Student: The target is a coiled coil domain-containing protein from Prosthecochloris, and the binder is an antibody Fv.

Target sequence: MSDKQDFRDRISNQLNVWEAQIDKLKAQIDEASADMKAEYYKKLDELKERREEVKKQFEEVRHSGESSWENLKNKVEKNTDDLKESFDSFINRLKQ

Starting design: VH: EVQLVESGGGLVQPGGSLRLSCAASEFTLSSYEMSWVRQAPGKGLEWVSVIASSGIIDYADSVKGRFTISRDSSKNTLYLQMNSLRAEDTAVYYCARDFDYNGFQYWGQGTLVTVSS VL: DIQMTQPPSPLFASVGDRVTITCRASQSIGNYLAWYQQKPGKAPKLLIYKASTLHSGVPSRFSGSGSETEFTLTISSLQPDDFATYYCQQDSDYPLTFGQGTKVEIK

The predicted pose of the binder on its target:
């Protein structure tokens, strides 16, 4: 029970953080040089799509029965961690 | 501003059917978990059904097999098909947007369904 | 299913009173509890989610506390606009469930 609740809170909070980061990244890309804007918007769109996929997988966990919960939880955690690395990498790239 | 507007309520005899609609504006309905919540006259709130953004659907036991939730993305509208209606289904029906464990932040004004002989 | 229990209605109070409304869950729901205010003929309005987080635009006299199975909504100084029915709702597991409601009425 507490493991399930901790997982739900962590993923929900991370999804909210990314939503806010997407808004900030749009502003930063708009300030980038014209020759880099298209590449940066393409990457941002990729991150947005991956965030939506994590959200849909998270919804599956929320509605799952006990027998499938653990596999879905592990999948969501892995995909969330992978996406976090991609967001952080992109944010660091824009700082340069 | 986000708005939800229910329609389709009315008076119906036991065993009858009604289809409720909930038109959404200022957001893409299919990107959110959407629920129907009902309230019998003078009573409390009862969750009825959900359709998640992924398409996962669930129902309260009291309506399972009789009610069907659906949505039409092209019309940005949520539906509740209610069949085999009973007197105990008499209620105001609200549509509400669920927000990732952050409660129902948006509600429509409700549509009244009365099931009576 | 998780049953949510609120004290019987009505709760009588006067303007300026500190009002507390309790809510008990039949099993642990962590902090996944929401509070709603409802006035006659109107839809519910979200006040608090995740037990203690105030929803945008809600006056600061409203606060929430508790976790696991025991939760409290507090109105620090009741205003005329606060005479209404208050519902708690667990947002942890489907089916989502509400308390029976607690109506705050003028003394």
């Amino acid at each position: 029970m507490s493991d399930k609740q901790d997982f739900r809170d962590r993923i929900s909070n991370q999804l909210n953080v990314w939503e806010a980061q997407i808004d900030k990244l749009k502003a930063q890309i708009d300030e980038a040089s014209a020759d880099m804007k298209a590449e940066y918007y393409k990457k941002l769109d990729e991150l947005k799509e991956r965030r939506e996929e994590v959200k849909k997988q998270f919804e599956e966990v929320r509605h799952s029965g006990e027998s499938s919960w653990e596999n879905l939880k592990n999948k969501v955690e892995k995909n969330t961690d992978d996406l976090k690395e991609s967001f952080d990498s992109f944010i660091n790239r824009l700082k340069q | 501003e986000v708005q939800l507007v229910e329609s389709g309520g009315g008076l119906v005899q036991p065993g009858g059917s009604l289809r409720l609609s909930c038109a959404a504006s200022e957001f893409t309905l299919s990107s959110y978990e959407m629920s129907w919540v009902r309230q019998a006259p003078g009573k409390g709130l009862e969750w009825v059904s959900v359709i998640a953004s992924s398409g996962i659907i669930d129902y309260a036991d009291s309506v399972k097999g009789r009610f069907t939730i659906s949505r039409d993305s092209s019309k940005n509208t949520l539906y509740l098909q209610m069949n085999s209606l009973r007197a105990e289904d008499t209620a105001v029906y609200y549509c509400a947007r669920d927000f990732d464990y952050n409660g129902f932040q948006y509600w429509g004004q409700g549509t009244l369904v009365t099931v009576s002989s | 299913d998780i049953q949510m229990t609120q004290p019987p209605s009505p709760l009588f109070a006067s303007v300026g009173d500190r009002v507390t409304i309790t809510c008990r869950a039949s099993q642990s729901i962590g902090n996944y509890l929401a509070w709603y205010q409802q006035k006659p003929g109107k839809a519910p309005k979200l006040l608090i989610y995740k037990a203690s987080t105030l929803h945008s635009g809600v006056p600061s006299r409203f606060s929430g506390s508790g976790s696991e199975t025991e939760f409290t909504l507090t109105i620090s100084s009741l205003q005329p606009d606060d005479f209404a029915t208050y519902y708690c709702q667990q947002d942890s597991d489907y089916p989502l469930t509400f308390g029976q409601g607690t109506k705050v009425e003028i003394k």

How does this design sit on the target?

Tutor: It has no reliable placement, so its contacts can't be named. Every structure and outcome we discuss is a computed prediction, with no binding measured. Numbering is sequential along each chain. Binder residues carry VH or VL, and unlabelled residues are the target's.

Student: Does VL S28L, in CDR-L1, leave the antibody holding the target more or less tightly than the starting design?

Tutor: Neither; predicted binding is about equal. The placement stays uncertain, and we keep the starting design.

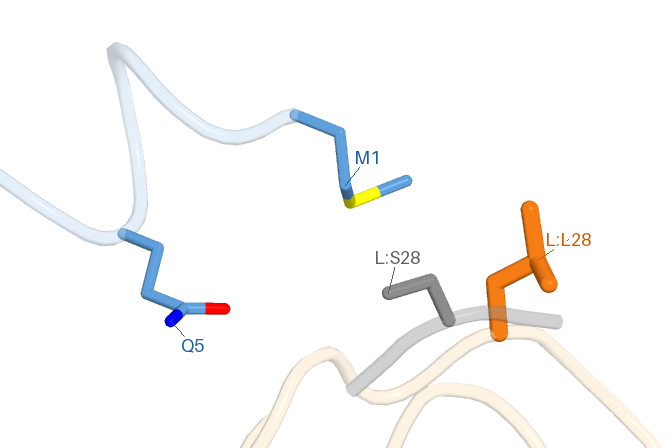
VL S28L is shown with target M1 and Q5, with the old side chain gray, the new one orange and target residues blue. Only one of the repeated predictions is pictured each time, with dashes for its possible hydrogen bonds; the text counts only contacts that most of the models share.

Student: How does VL S28W+Y94R, in CDR-L1 and CDR-L3, alter the interaction?

Tutor: The modelled interaction is diminished. There is still no dependable pose to explain why, and we drop both mutations.

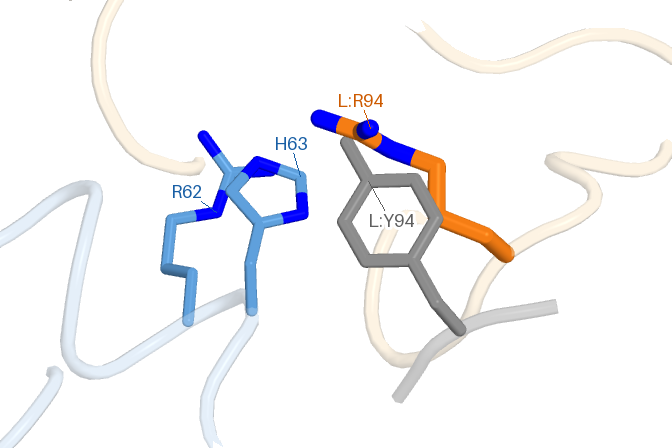
VL Y94R is shown with target R62 and H63.

Student: Does VH S54K + VL S92N+L96V, in CDR-H2 and CDR-L3, gain or lose affinity?

Tutor: It loses predicted affinity. This mutant has no clear placement either, so the cause is unknown and the starting design stands.

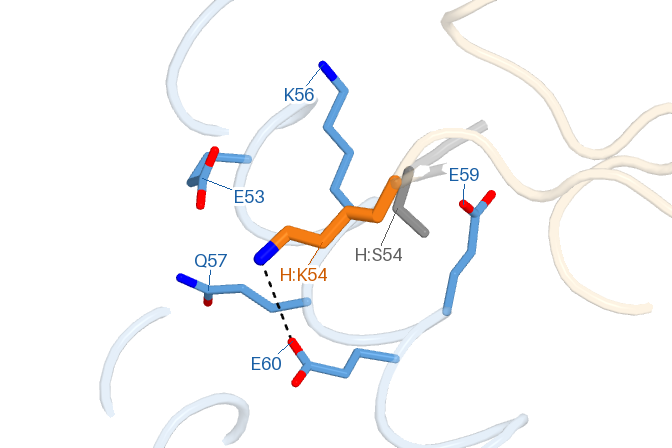
VH S54K is shown with target K56, E59 and E60.

Student: Does the antibody bind better or worse with VH F99Q+D100I, in CDR-H3?

Tutor: Far better in the prediction, making this the best design so far. The binder now has a defined place on the target's helices. VH Q99 hydrogen bonds to N16 and E19, while VH I100 rests against F58, E59 and R62. Glutamine plausibly suits the polar pair, and isoleucine the aromatic ring and the carbon stems of its charged neighbours. The mutations arrive together, so neither gets sole credit.

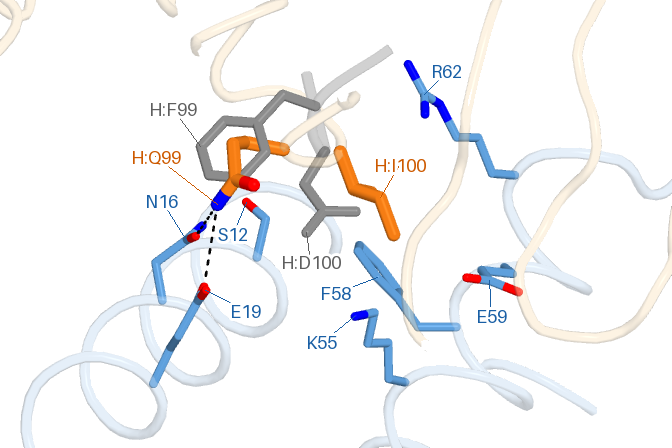
VH F99Q+D100I is shown with target N16, E19, F58, E59 and R62.

Student: In that pose, VL N31 only grazes Q5 and D9. What does VL N31T do to the interaction?

Tutor: The computed interaction is enhanced, and we carry the mutation forward. VL T31 both hydrogen bonds to Q5 and packs against it. Threonine's hydroxyl and methyl groups probably turn a loose contact into a snug one.

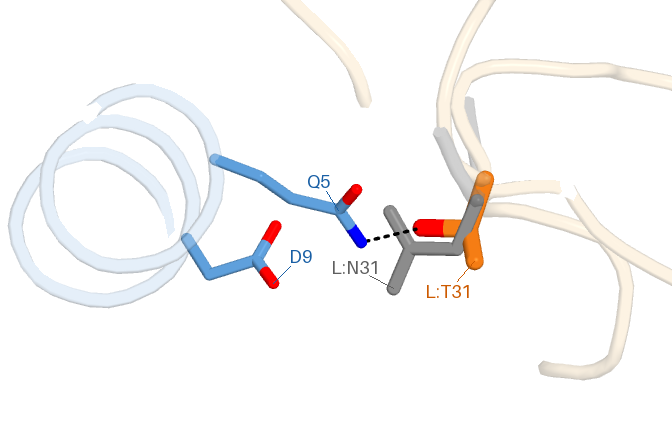
VL N31T is shown with target Q5 and D9.

Student: VH S53, in CDR-H2, hydrogen bonds to E59 through its backbone and side chain. Does VH S53W gain or lose affinity?

Tutor: It loses a great deal of predicted affinity, so serine stays. Tryptophan keeps the backbone bond and lies across E52, K55, K56 and E59, but the side-chain bond disappears. VL K50 and VL D93 gain salt bridges, while VL K50 loses S12 and VL Y94 loses R62. A bulky ring on this charged surface may shift the whole binder.

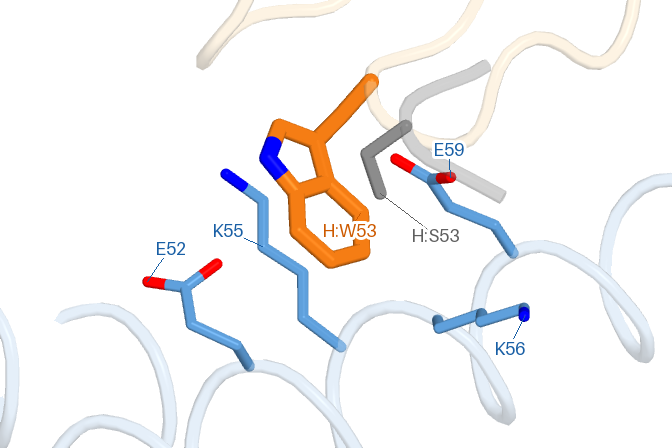
VH S53W is shown with target E52, K55, K56 and E59.

Student: VH S31 has a backbone hydrogen bond to K55, and VH I100 touches F58, E59 and R62. Does VH S31N+I100D bind better or worse?

Tutor: Worse, by prediction, and neither mutation stays. VH N31 keeps the backbone bond and also touches E52. VH D100 makes a salt bridge with K55 and a backbone bond to S12, but gives up the packing around F58. That suggests nonpolar contact is worth more here than a charge pair, though VH S31N could contribute.

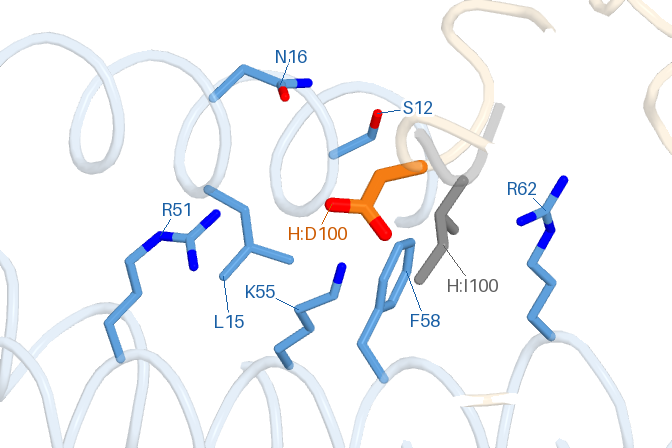
VH I100D is shown with target S12, K55, F58 and R62.

Student: VH A52 lies against E59, while VH T28 and VL D93 make no lasting contact. How does VH T28Y+A52T + VL D93L alter the interaction?

Tutor: The predicted interaction is diminished, so we set this mutant aside. VH T52 hydrogen bonds to E59 and touches H63, and the other two positions still don't engage the target. These contacts don't explain the loss.

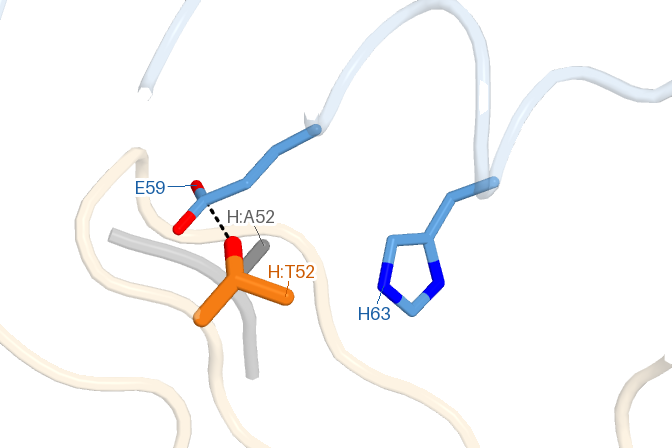
VH A52T is shown with target E59 and H63.

Student: VH Y32, in CDR-H1, hydrogen bonds to E19. Does affinity rise or fall with VH Y32T?

Tutor: It is expected to fall, so we keep tyrosine. Threonine only brushes K55 and seems too short to reach E19. VH I56 also loses its contact with E60.

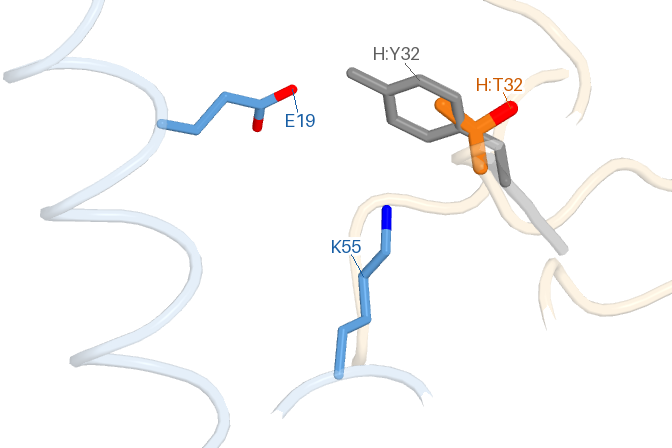
VH Y32T is shown with target E19 and K55.

Student: VH S54 touches K56 and hydrogen bonds to E59, VH I56 touches E60 and H63, and VL D91 forms a salt bridge with R62. Is VH S54H+I56Y + VL D91E better or worse?

Tutor: Modelled binding is far worse, and we discard it. VH H54 touches E59 and E60 and keeps a side-chain bond to E59, but loses the backbone bond. VH Y56 retains only H63, and VL E91 hardly meets R62 despite its unchanged charge. All three side chains grow, so poor fit is plausible, but no single mutation can be blamed.

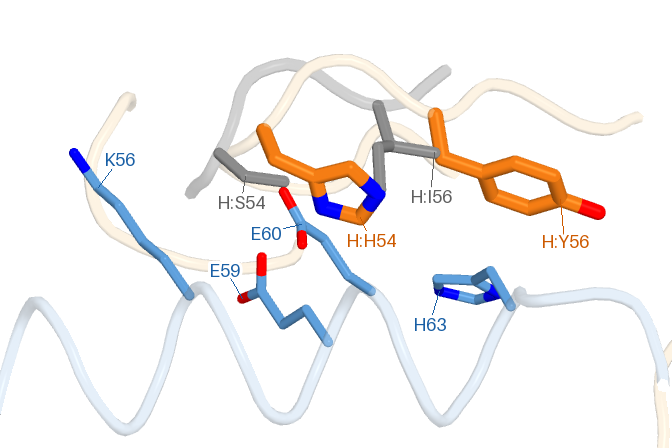
VH S54H+I56Y is shown with target K56, E59, E60 and H63.

Student: VL K50, in CDR-L2, hydrogen bonds to S12 and N13, and VL D91 pairs with R62. How does VL K50H+D91Y affect the interaction?

Tutor: It weakens the computed interaction, so both original residues stay. VL H50 bonds to D9 instead, and VL Y91 finds no stable partner. Losing the R62 salt bridge is a likely cost, shared with the previous mutant, though neither isolates it.

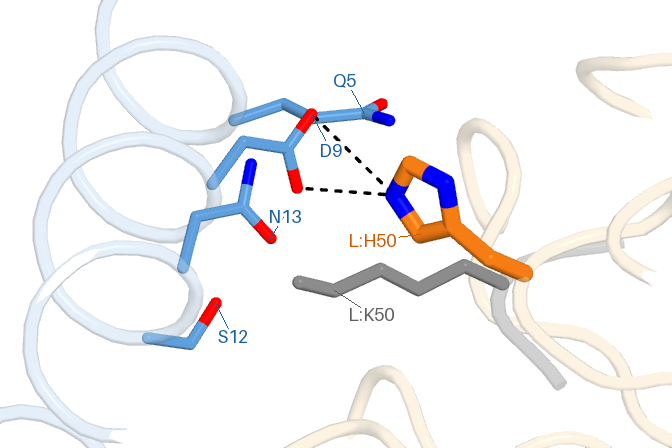
VL K50H is shown with target D9, S12 and N13.

Student: VH I100 sits against F58, E59 and R62. VH Y101 hydrogen bonds to R8 and packs against R8, S12, F58 and R62. Does VH I100F+Y101F gain or lose affinity?

Tutor: Neither; predicted affinity is roughly conserved, and the best design so far is unchanged. VH F100 adds contacts with L15 and K55. VH F101 loses the hydrogen bond and S12 but keeps the other packing. This patch seems to accept different hydrophobic side chains, although a gain and a loss could be cancelling.

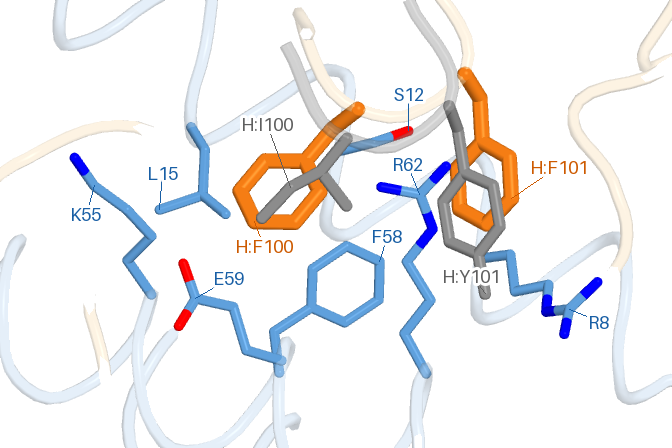
VH I100F+Y101F is shown with target R8, L15, K55, F58 and R62.

Student: VH R97 just skims E19, VL S28 grazes M1, and VL T31 bonds to and packs against Q5. Does VH R97L + VL S28I+T31L bind better or worse?

Tutor: Far worse in the prediction, so none is kept. None of the new side chains holds a target contact. Losing the Q5 bond probably hurts, and replacing the arginine at the base of CDR-H3 may disturb that loop.

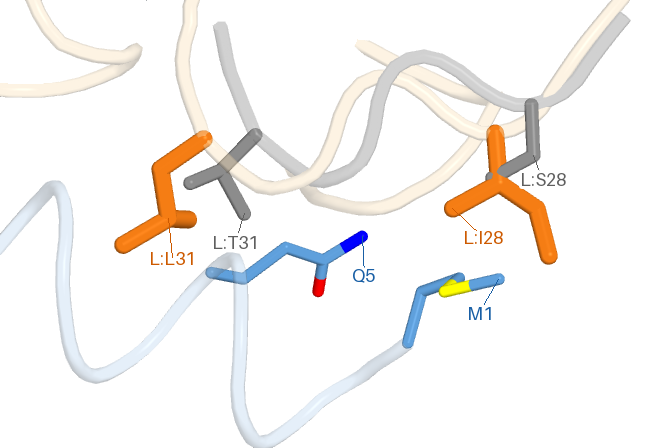
VL S28I+T31L is shown with target M1 and Q5.

Student: VL S92 makes a backbone hydrogen bond to R8. How does VL S92R change the interaction?

Tutor: The modelled interaction is diminished, and serine stays. The bond is lost, and the new arginine puts its positive charge near R8. Repulsion may contribute, or the site may simply suit a small residue.

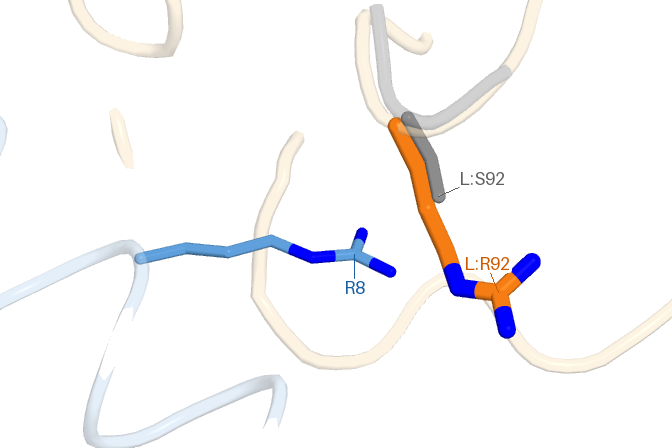
VL S92R is shown with target R8.

Student: VH S54 touches K56 and bonds to E59, while VL G30 lightly meets Q5. Does VH S54T + VL G30T gain or lose affinity?

Tutor: Predicted affinity drops sharply, so we keep neither. VL T30 packs against Q5, but VH T54 retains only K56 and loses its bonds to E59. Threonine still has a hydroxyl, so its branching may spoil the geometry. Replacing glycine could also strain CDR-L1.

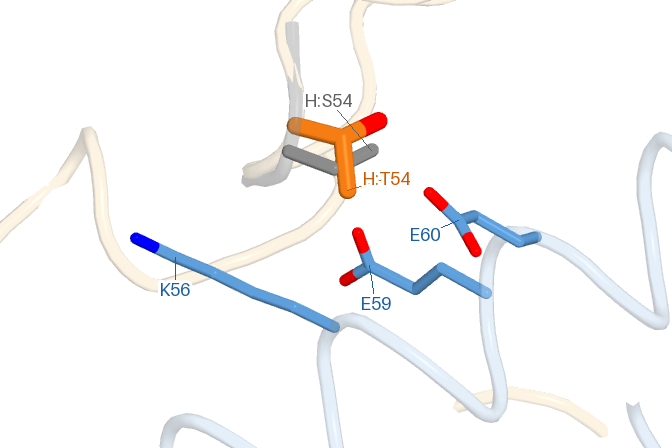
VH S54T is shown with target K56, E59 and E60.

Student: VH T28 has no lasting contact. VH E33 forms a salt bridge with R62, bonds to and touches H63, and lies near the like-charged E59. VL Y94 rests on R62 and H63. Is VH T28Y+E33D + VL Y94F better or worse?

Tutor: Predicted binding is better, and this becomes the best design so far. VH Y28 reaches K26, VH D33 pairs with K55 while remaining near E59, and VL F94 keeps the same packing. Nearby hydrogen bonds rearrange: VH S31 moves from K55 to K48, VH Y32 moves from E19 to D23, and VH S53 gains E52 while losing its backbone bond to E59. The benefit may come from this resettling of the loops. No mutation is isolated, and VH T28Y also appears in an earlier losing mutant.

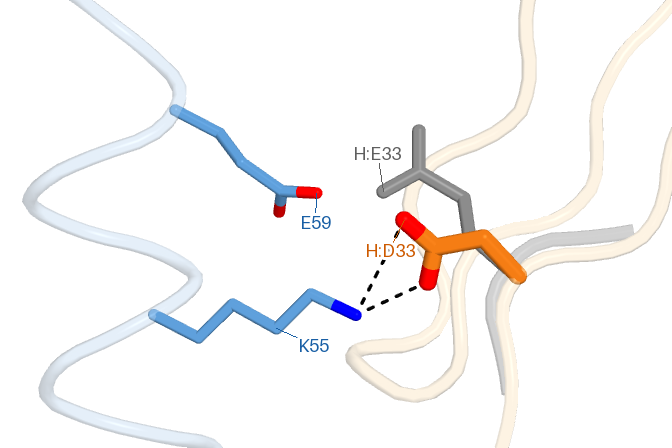
VH E33D is shown with target K55 and E59, with the old binder laid onto the new pose.

Student: VH F104 doesn't consistently touch the target, and VL S92 hydrogen bonds to R8. How does VH F104L + VL S92D alter the interaction?

Tutor: The computed interaction is diminished, and both are dropped. VL D92 gains a salt bridge with R8 and a backbone bond to R62, while VH L104 stays clear of the target. Elsewhere, VH S31 loses K48 and VH S54 loses K56. The local contacts don't explain the result; perhaps phenylalanine supports CDR-H3, or aspartate fits less well than serine.

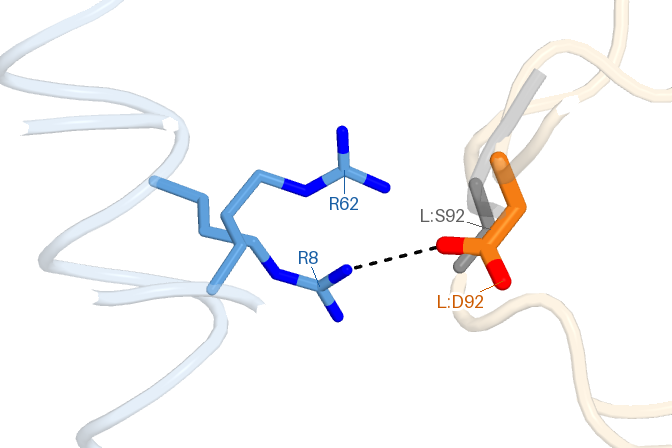
VL S92D is shown with target R8 and R62.

Student: Which design is best overall?

Tutor: The one carrying VH T28Y+E33D+F99Q+D100I + VL N31T+Y94F. It is predicted to bind far better than the start, with a confidently modelled interface.

Final design: VH: EVQLVESGGGLVQPGGSLRLSCAASEFYLSSYDMSWVRQAPGKGLEWVSVIASSGIIDYADSVKGRFTISRDSSKNTLYLQMNSLRAEDTAVYYCARDQIYNGFQYWGQGTLVTVSS VL: DIQMTQPPSPLFASVGDRVTITCRASQSIGTYLAWYQQKPGKAPKLLIYKASTLHSGVPSRFSGSGSETEFTLTISSLQPDDFATYYCQQDSDFPLTFGQGTKVEIK

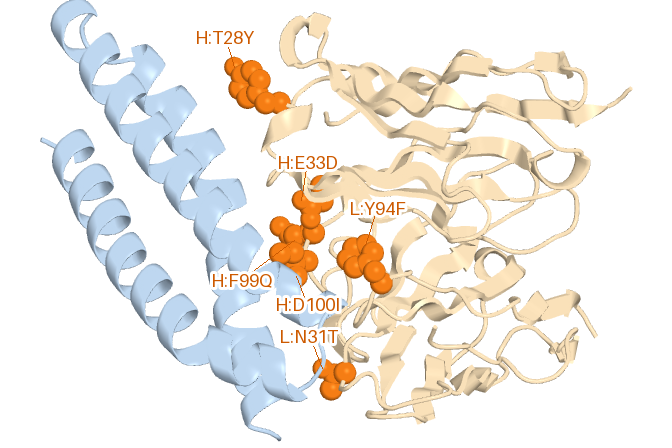
The final complex is shown with the target pale blue, the binder pale orange and the side chains that differ from the start as orange spheres.

Student: What does this target want from a binder?

Tutor: The predictions favor a hydrophobic centre surrounded by well-fitted polar contacts. In CDR-H3, that means a nonpolar residue at VH 100 and an aromatic at VH 101 against F58, with VH Q99 meeting N16 and E19.

On one side, they favor VL T31 and VL Y32 at Q5, VL K50 at N13, VL S92 at R8, VL D91 paired with R62, and an aromatic at VL 94 over R62 and H63. On the other, they favor the reach of VH Y32, an acidic VH D33 beside K55, and small serines at VH 53 and VH 54 facing E52, K55 and E59. Several of these preferences rest on combined mutations or on contacts alone.

They disfavor bulk in CDR-H2, aspartate at VH 100, arginine facing R8, and trading polar contacts for leucine. Extra contacts and new salt bridges often fail to improve predicted binding when existing ones are lost along the way.